Reading substitutions in a nanobody against TusB/DsrH

The starting design is a 112-residue nanobody that sits with its three CDR loops and part of its framework against the sulfur relay protein TusB/DsrH from Methylococcales.

Target sequence: MLHLVFQSPIETAILERSDSGDVIVFLENSVLRILQKGALSDSLSRQLTTNRLCVLSDDISVRGIMAEELVKGIEVIDYAELVDLTIKNTVIQSWC

Starting design: EVQLVESGGGLVQAGGSLRLSCVASGITIRLSYMAWYRQPPGNERDWVATIFRGGILYADSVKGRFTVSRDNAKNTLYLQMNSLEPEDTATYYCWDINNHIWGQGTLVTVSS

Backbone model:
């Protein structure tokens, strides 16, 4: 299953609702929640053991966030990779 | 009520053109990521194109023939389809990715 997270909440509710093997993509303002120094850093690190976590490059760039500021293991993807994920996953949930 | 309504489908000869419209109501699509998909008779939905704030990506099968555009004043997404081929026959759907809303579809039939 693909989860597209545009805005809050991305707190424990989204992390608790994802199953092992799900892909989670952070988009728009939700990218502010995935920083190493943020309150969710431990939860996200735990989630990475069972889930692929991604962030759209354009959304961190326009907000002045460098990839090094993100929780380790979060994958930075481009538009083409995002489209590929939306094609390959028949079940998609958007969180806005 | 939030909905997307596609229109502009119909019967067209191979080599012809059609413009599809996707009109949004109850939401604004100005900042949404939007997509066009199509479902050929008896087949799964195929990706056609996706529009982001910074650009548009097309499936290889439609590049150079199809163009996506958005009219924010009319809250409408368009798909201009040129040089139509019989394999383009399908029900065409628009998708608001941010809000996870699909339209009902509009049928395009391309005869040879």
């Amino acid at each position: 299953m693909l989860h597209l997270v545009f805005q809050s909440p991305i707190e424990t509710a989204i992390l608790e609702r994802s199953d092992s093997g799900d892909v989670i993509v952070f988009l728009e303002n939700s990218v502010l929640r995935i920083l190493q120094k943020g309150a969710l850093s431990d939860s996200l690190s735990r989630q990475l053991t069972t889930n692929r976590l991604c962030v759209l490059s354009d959304d961190i760039s326009v907000r002045g966030i460098m990839a090094e500021e993100l929780v380790k293991g979060i994958e930075v993807i481009d538009y083409a990779e995002l489209v590929d994920l939306t094609i390959k996953n028949t079940v998609i949930q958007s969180w806005c | 009520e939030v909905q997307l309504v596609e229109s502009g489908g119909g019967l067209v000869q191979a080599g012809g053109s059609l413009r599809l419209s996707c009109v949004a109501s109850g939401i604004t699509i100005r900042l949404s990521y939007m997509a066009w998909y199509r479902q050929p008779p008896g087949n799964e939905r195929d990706w056609v194109a996706t529009i982001f704030r910074g650009g548009i990506l097309y499936a290889d099968s439609v590049k150079g023939r199809f163009t996506v555009s958005r009219d924010n004043a009319k809250n409408t997404l368009y798909l201009q389809m040129n040089s139509l081929e019989p394999e383009d026959t399908a029900t065409y759907y628009c998708w608001d990715i941010n809000n996870h809303i699909w339209g009902q579809g509009t049928l395009v039939t391309v005869s040879s």

Numbering runs sequentially along each chain, without an antibody scheme. The binder's W47, T50, F52 and L57 cover a helical target patch spanning Y79 to I87. CDR3 hydrogen-bonds to the target strand carrying I92 and S94, while Y33 in CDR1 nestles among the target's F6, L27, L56 and L82 and hydrogen-bonds to its D59. Every structure, gain and loss here is computed rather than measured. Each candidate is compared with the parent sequence, meaning the best design so far.

What would you expect if Y33F/I97T/N98Y were applied to the binder?

Result: Expect much weaker binding. Removing the Y33 hydroxyl and the N98 amide takes away the groups that hydrogen-bond to the target's D59 and E28. That may contribute, but the candidate has no reliable pose to inspect.

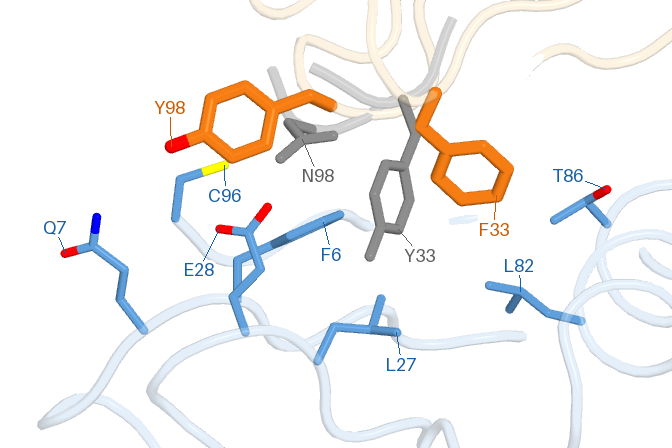
Y33F and N98Y near the target's F6 and E28, with old side chains gray, new ones orange and target residues blue. Dashes in these pictures mark polar contacts in a single prediction; only those that persist from model to model count as bonds in the text.

Is Y33L/G54S/I97P likely to be harmful to binding?

Result: Yes, it is predicted to be very harmful, and its placement is uncertain. G54 in CDR2 only grazes the target's Y79, but I97 makes a backbone hydrogen bond to the target's S94. Proline restricts the backbone and lacks an amide hydrogen, so it could disturb that pairing.

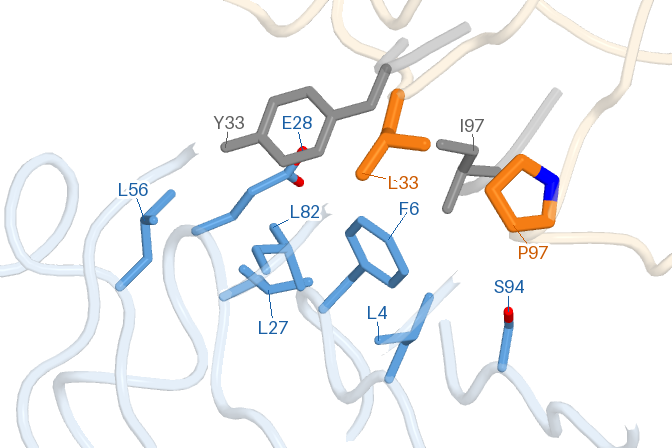
Y33L and I97P with the target's L4, F6, L82 and S94.

How does binding shift, if at all, with R30I/L57W?

Result: Predicted binding shifts downward. Position 30 in CDR1 has no lasting contact either way, and W57 covers the target's Y79, A80 and V83 as leucine does. The losses lie elsewhere, in the hydrogen bonds to the target's D59 and E28 and in W95's contact with its T86. Their cause is unclear.

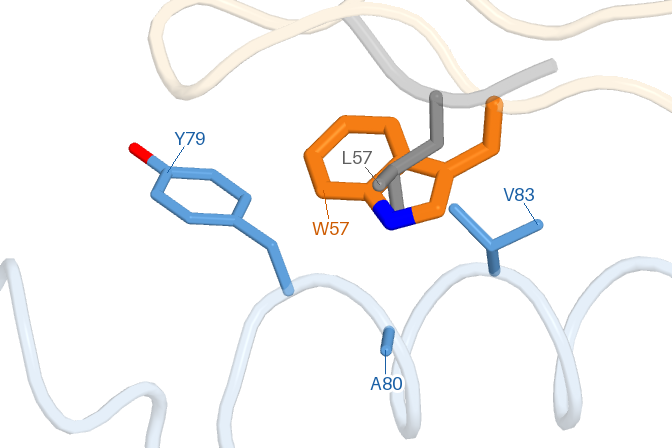
L57W beside the target's Y79, A80 and V83.

In what direction, if any, would Y33F/F52Y/N99G move binding?

Result: Downward, in the prediction. The pose shifts, and F33 leaves the target's F6 and D59 to lie along the helical patch, perhaps for want of an anchoring hydroxyl. Y52 loses the target's L82, position 99 stays marginal, and N98 loses its bond to the target's E28.

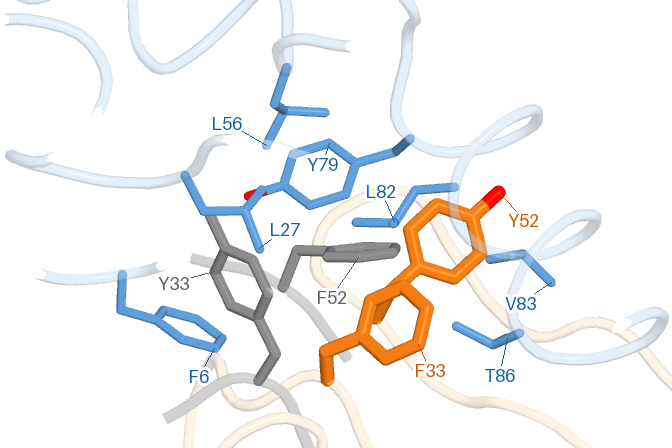
Y33F and F52Y with the target's F6, Y79, L82 and V83.

Does L31R/Y33F/N98L undermine what the parent sequence does well?

Result: Yes, modelled binding weakens. F33 retains only the target's L82, and R31 makes no steady contact. L98 still meets the target's F6, but its hydrocarbon side chain cannot hydrogen-bond to E28.

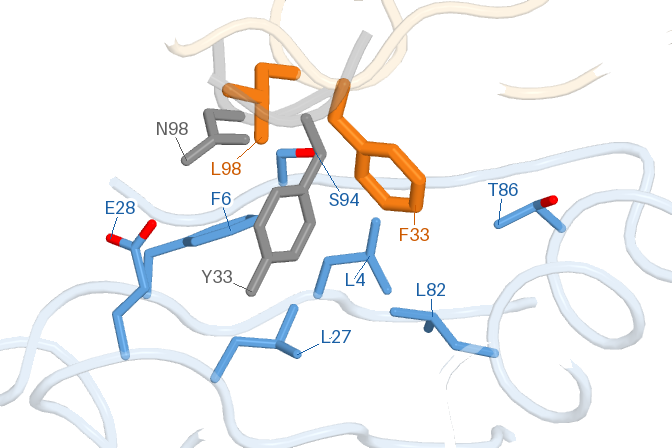
Y33F and N98L with the target's F6, E28 and L82.

Is it true that F52I/L57W/I97M would impair recognition of the target?

Result: Not true; predicted recognition improves, and this becomes the parent sequence. M97 keeps the backbone bond to the target's S94, while its long, flexible side chain reaches L4 and T86. The smaller I52 holds only the target's Y79, and W57 keeps leucine's partners. The added packing may offset the loss of Y33's bond to the target's D59 and W95's contact with its T86, though no substitution is tested alone.

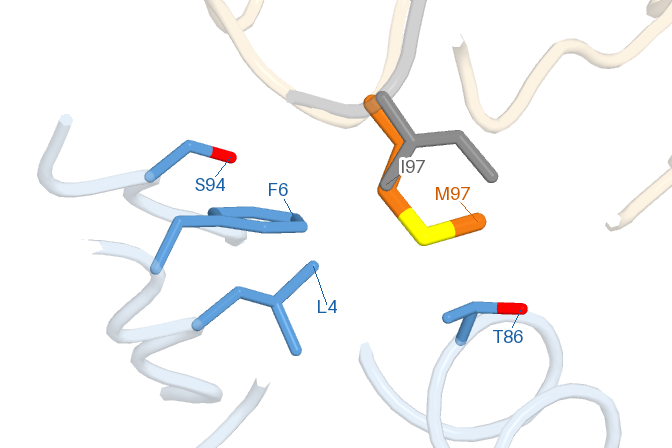
I97M among the target's L4, F6, T86 and S94.

What would you expect from Y33F/T50V?

Result: Expect weaker binding. V50, like threonine, touches the target's V83, while F33 keeps the target's F6 but trades L82 for E28, and W57 loses the target's A80. New salt bridges from R30 and R53 to the target's E28 and D58 apparently do not compensate.

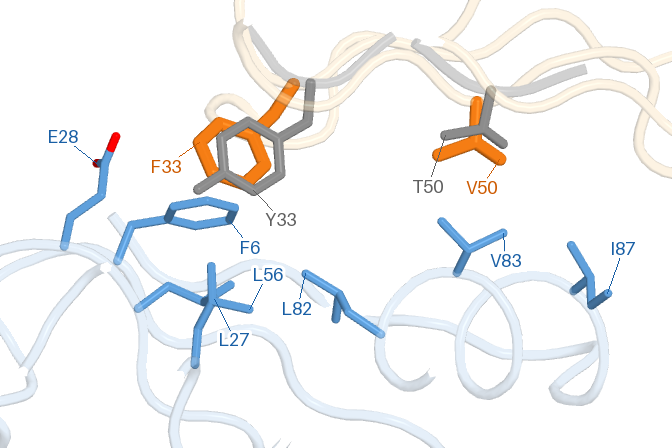
Y33F and T50V with the target's F6, E28, L82 and V83.

Is Y33R/R53K/H100D likely to harm binding?

Result: Yes, severely, according to the prediction, and no dependable pose emerges. In the parent sequence, Y33 rests against the target's F6 and L82, R53 pairs with its E28, and H100 lies on its I92. Lysine preserves a charge, but the new charges at 33 and 100 may suit their nonpolar neighbours poorly.

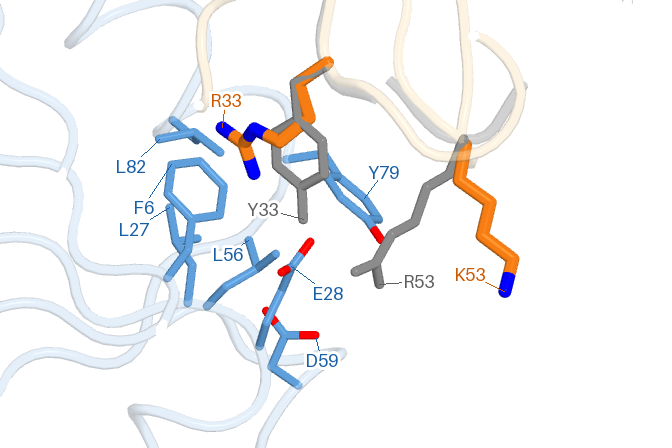
Y33R and R53K laid onto the parent sequence's pose, near the target's F6, E28 and D59.

Can you tell how binding shifts, if at all, with W95M/M97L?

Result: Computed binding shifts downward. M95 loses tryptophan's contact with the target's I92, and L97 keeps the target's L4 and S94 but not T86. Both remain hydrophobic, which suggests that size and reach also matter in CDR3.

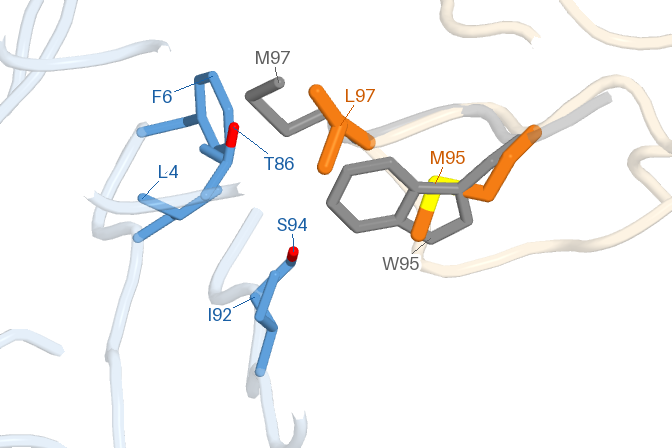
W95M and M97L with the target's L4, T86, I92 and S94.

Which way, if any, would Y33F/H100R move binding?

Result: Sharply downward in the prediction, with no trustworthy placement. H100 lies against the target's I92 and hydrogen-bonds to its backbone, a role that long, charged arginine may fill badly. The missing Y33 hydroxyl could also contribute.

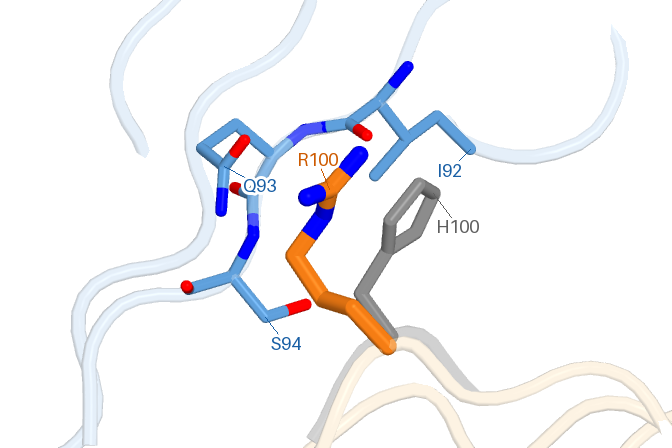
H100R laid onto the parent sequence's pose, beside the target's I92, Q93 and S94.

Does Y33H/N98D undermine the parent sequence's fit?

Result: Yes, predicted binding falls greatly, and the pose is unresolved. Both original residues touch the target's F6. Histidine offers a smaller, more polar ring, and aspartate may be repelled by the target's nearby E28.

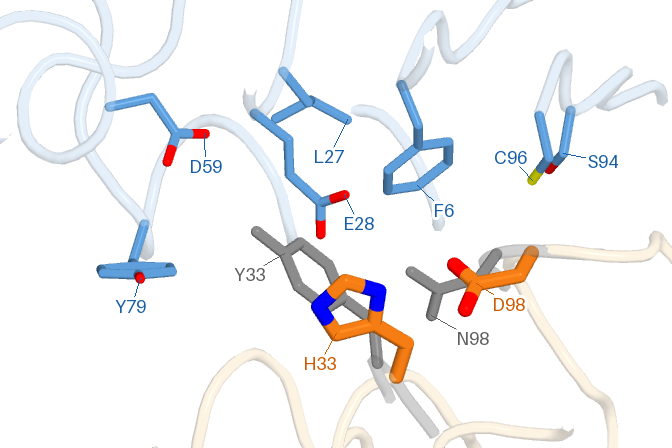
Y33H and N98D near the target's F6, E28 and D59.

Y33I/R53S/W57I would impair recognition of the target: true or false?

Result: True; expected recognition is far poorer, with no convincing pose. The candidate gives up the rings that cover the target's F6 and helical patch, along with the charge that pairs with its E28. Any of these losses could matter.

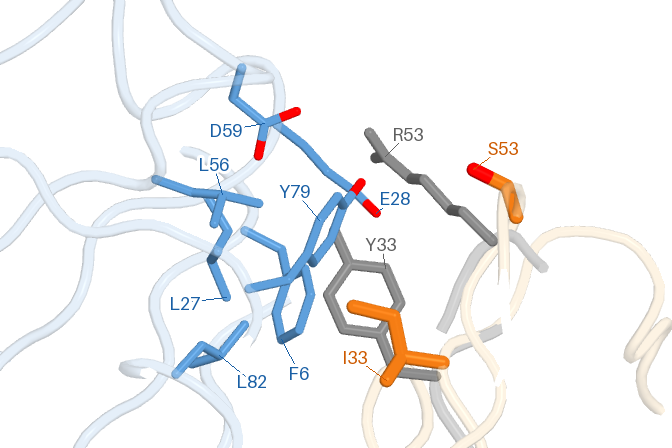
Y33I and R53S with the target's F6, E28, Y79 and L82.

What would you expect if the binder carried W57I/N98F?

Result: Expect weaker binding. F98 keeps the target's F6 and adds C96, but I57 merely brushes the target's Y79, A80 and V83, and Y33 loses its L82 contact. Thinner coverage of the helix plausibly outweighs the gains, which include a salt bridge from R30 to the target's E28.

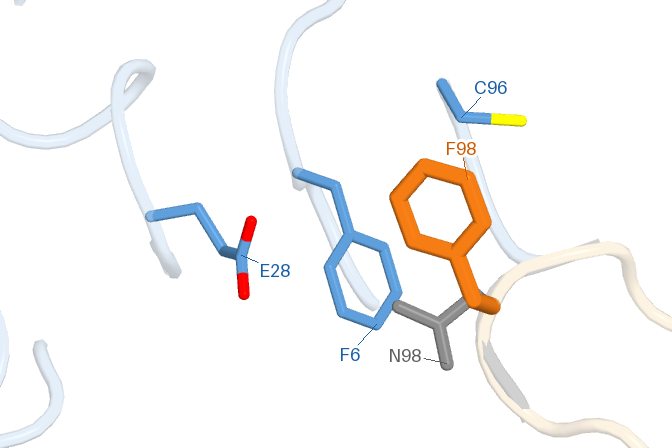
N98F beside the target's F6, E28 and C96.

Is N99K/H100N likely to be harmful to binding?

Result: No, it is predicted to help, and both substitutions carry forward. K99 settles against the target's C96, which asparagine only skims. N100 gives up histidine's packing but preserves the hydrogen bond to the target's I92 backbone, and W95 regains the target's T86. A compact polar residue seems sufficient at 100.

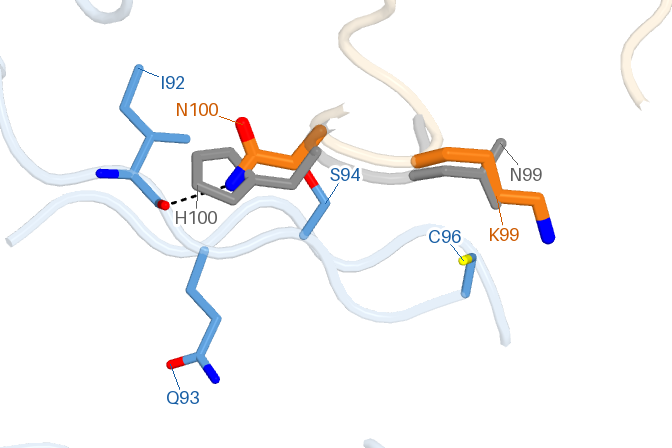
N99K and H100N along the target's I92, Q93, S94 and C96.

How does binding shift, if at all, with R53I/K99L?

Result: Modelled binding shifts downward. In the current parent sequence, R53 forms salt bridges with the target's D58 and D59 and both leans on and hydrogen-bonds to its Y79. Uncharged isoleucine keeps just a faint touch on that ring, and L99 scarcely reaches the target's C96. Lost charge pairing is a plausible cause, even though R30 picks up the target's E28.

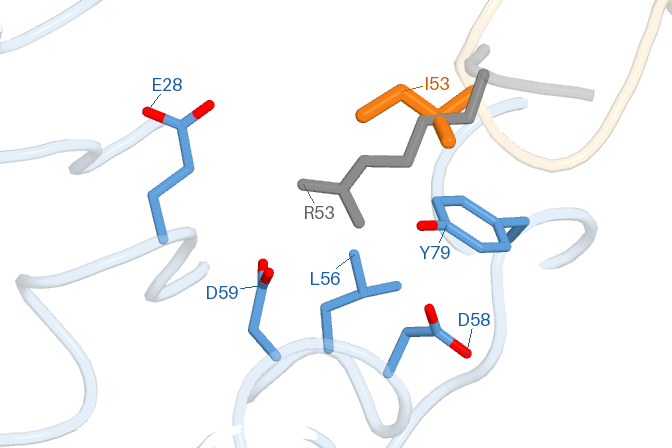
R53I near the target's D58, D59 and Y79.

In what direction, if any, would G55H/N98K move binding?

Result: Upward, in the prediction, making this the parent sequence. H55 reaches the target's Y79, where glycine has no steady contact. K98 keeps the target's F6, adds C96 and replaces a hydrogen bond to E28 with a salt bridge. Y33 also hydrogen-bonds to that glutamate while leaving the target's L82, and K99 releases the target's C96. Lysine's nonpolar stem and charged tip appear to suit this mixed surface, though H55 may share the credit.

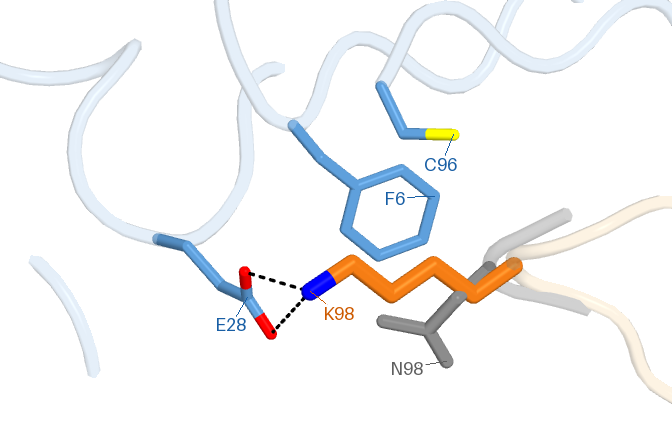
N98K with the target's F6, E28 and C96.

Does Y33L/R53V/H55G undermine what the parent sequence does well?

Result: Yes, computed binding weakens. L33 loses the target's F6 and E28 and only grazes L82. V53 still meets the target's Y79 but cannot pair with D58 or D59, and G55 loses histidine's contact with that same tyrosine.

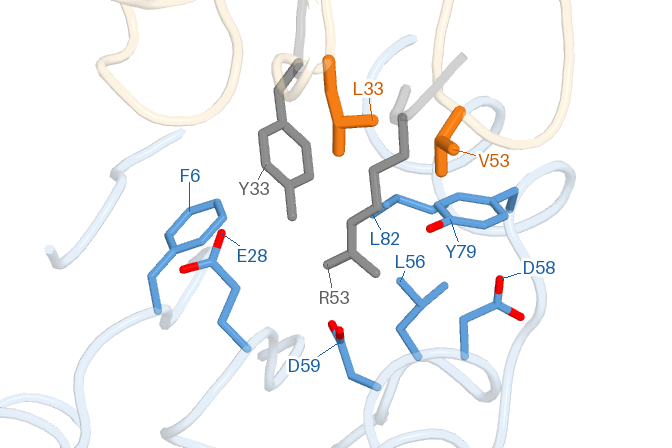
Y33L and R53V with the target's F6, E28, D58, D59 and Y79.

The best design overall carries F52I/G55H/L57W/I97M/N98K/N99K/H100N. It is predicted to bind far better than the starting design, with a confidently modelled interface.

Final design: EVQLVESGGGLVQAGGSLRLSCVASGITIRLSYMAWYRQPPGNERDWVATIIRGHIWYADSVKGRFTVSRDNAKNTLYLQMNSLEPEDTATYYCWDMKKNIWGQGTLVTVSS

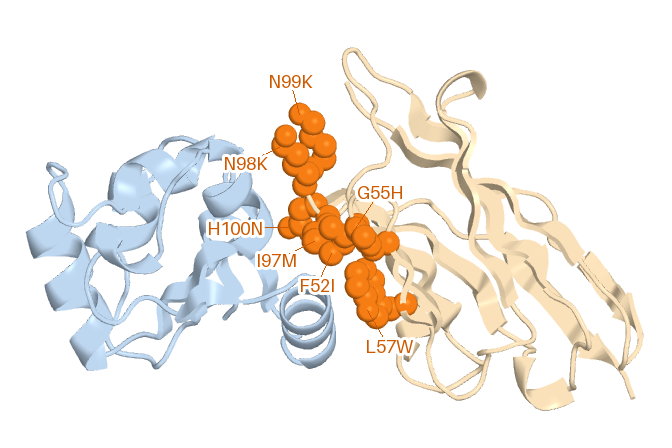
The whole final complex, with the target pale blue, the binder pale orange and side chains that differ from the start as orange spheres.

For this target, the predictions favor broad, largely hydrophobic coverage of its helical patch by the binder's W47, T50, I52, H55 and W57. Along the target's strands, they favor a large ring at binder position 95, a long nonpolar side chain at 97 with its backbone free to bond to the target's S94, and a compact hydrogen-bonding residue at 100. The acidic sites call for positive partners, with R53 facing the target's D58 and D59 and K98 facing its E28. Tyrosine at 33 supplies both a ring for the target's F6 and a hydroxyl for E28.

Every candidate that replaces Y33 or R53 fares worse, as do those with isoleucine at 57, methionine at 95, proline at 97, aspartate at 98 or a charged residue at 100. Because these substitutions always arrive with others, they are choices the predictions discourage, without any one being established as the cause.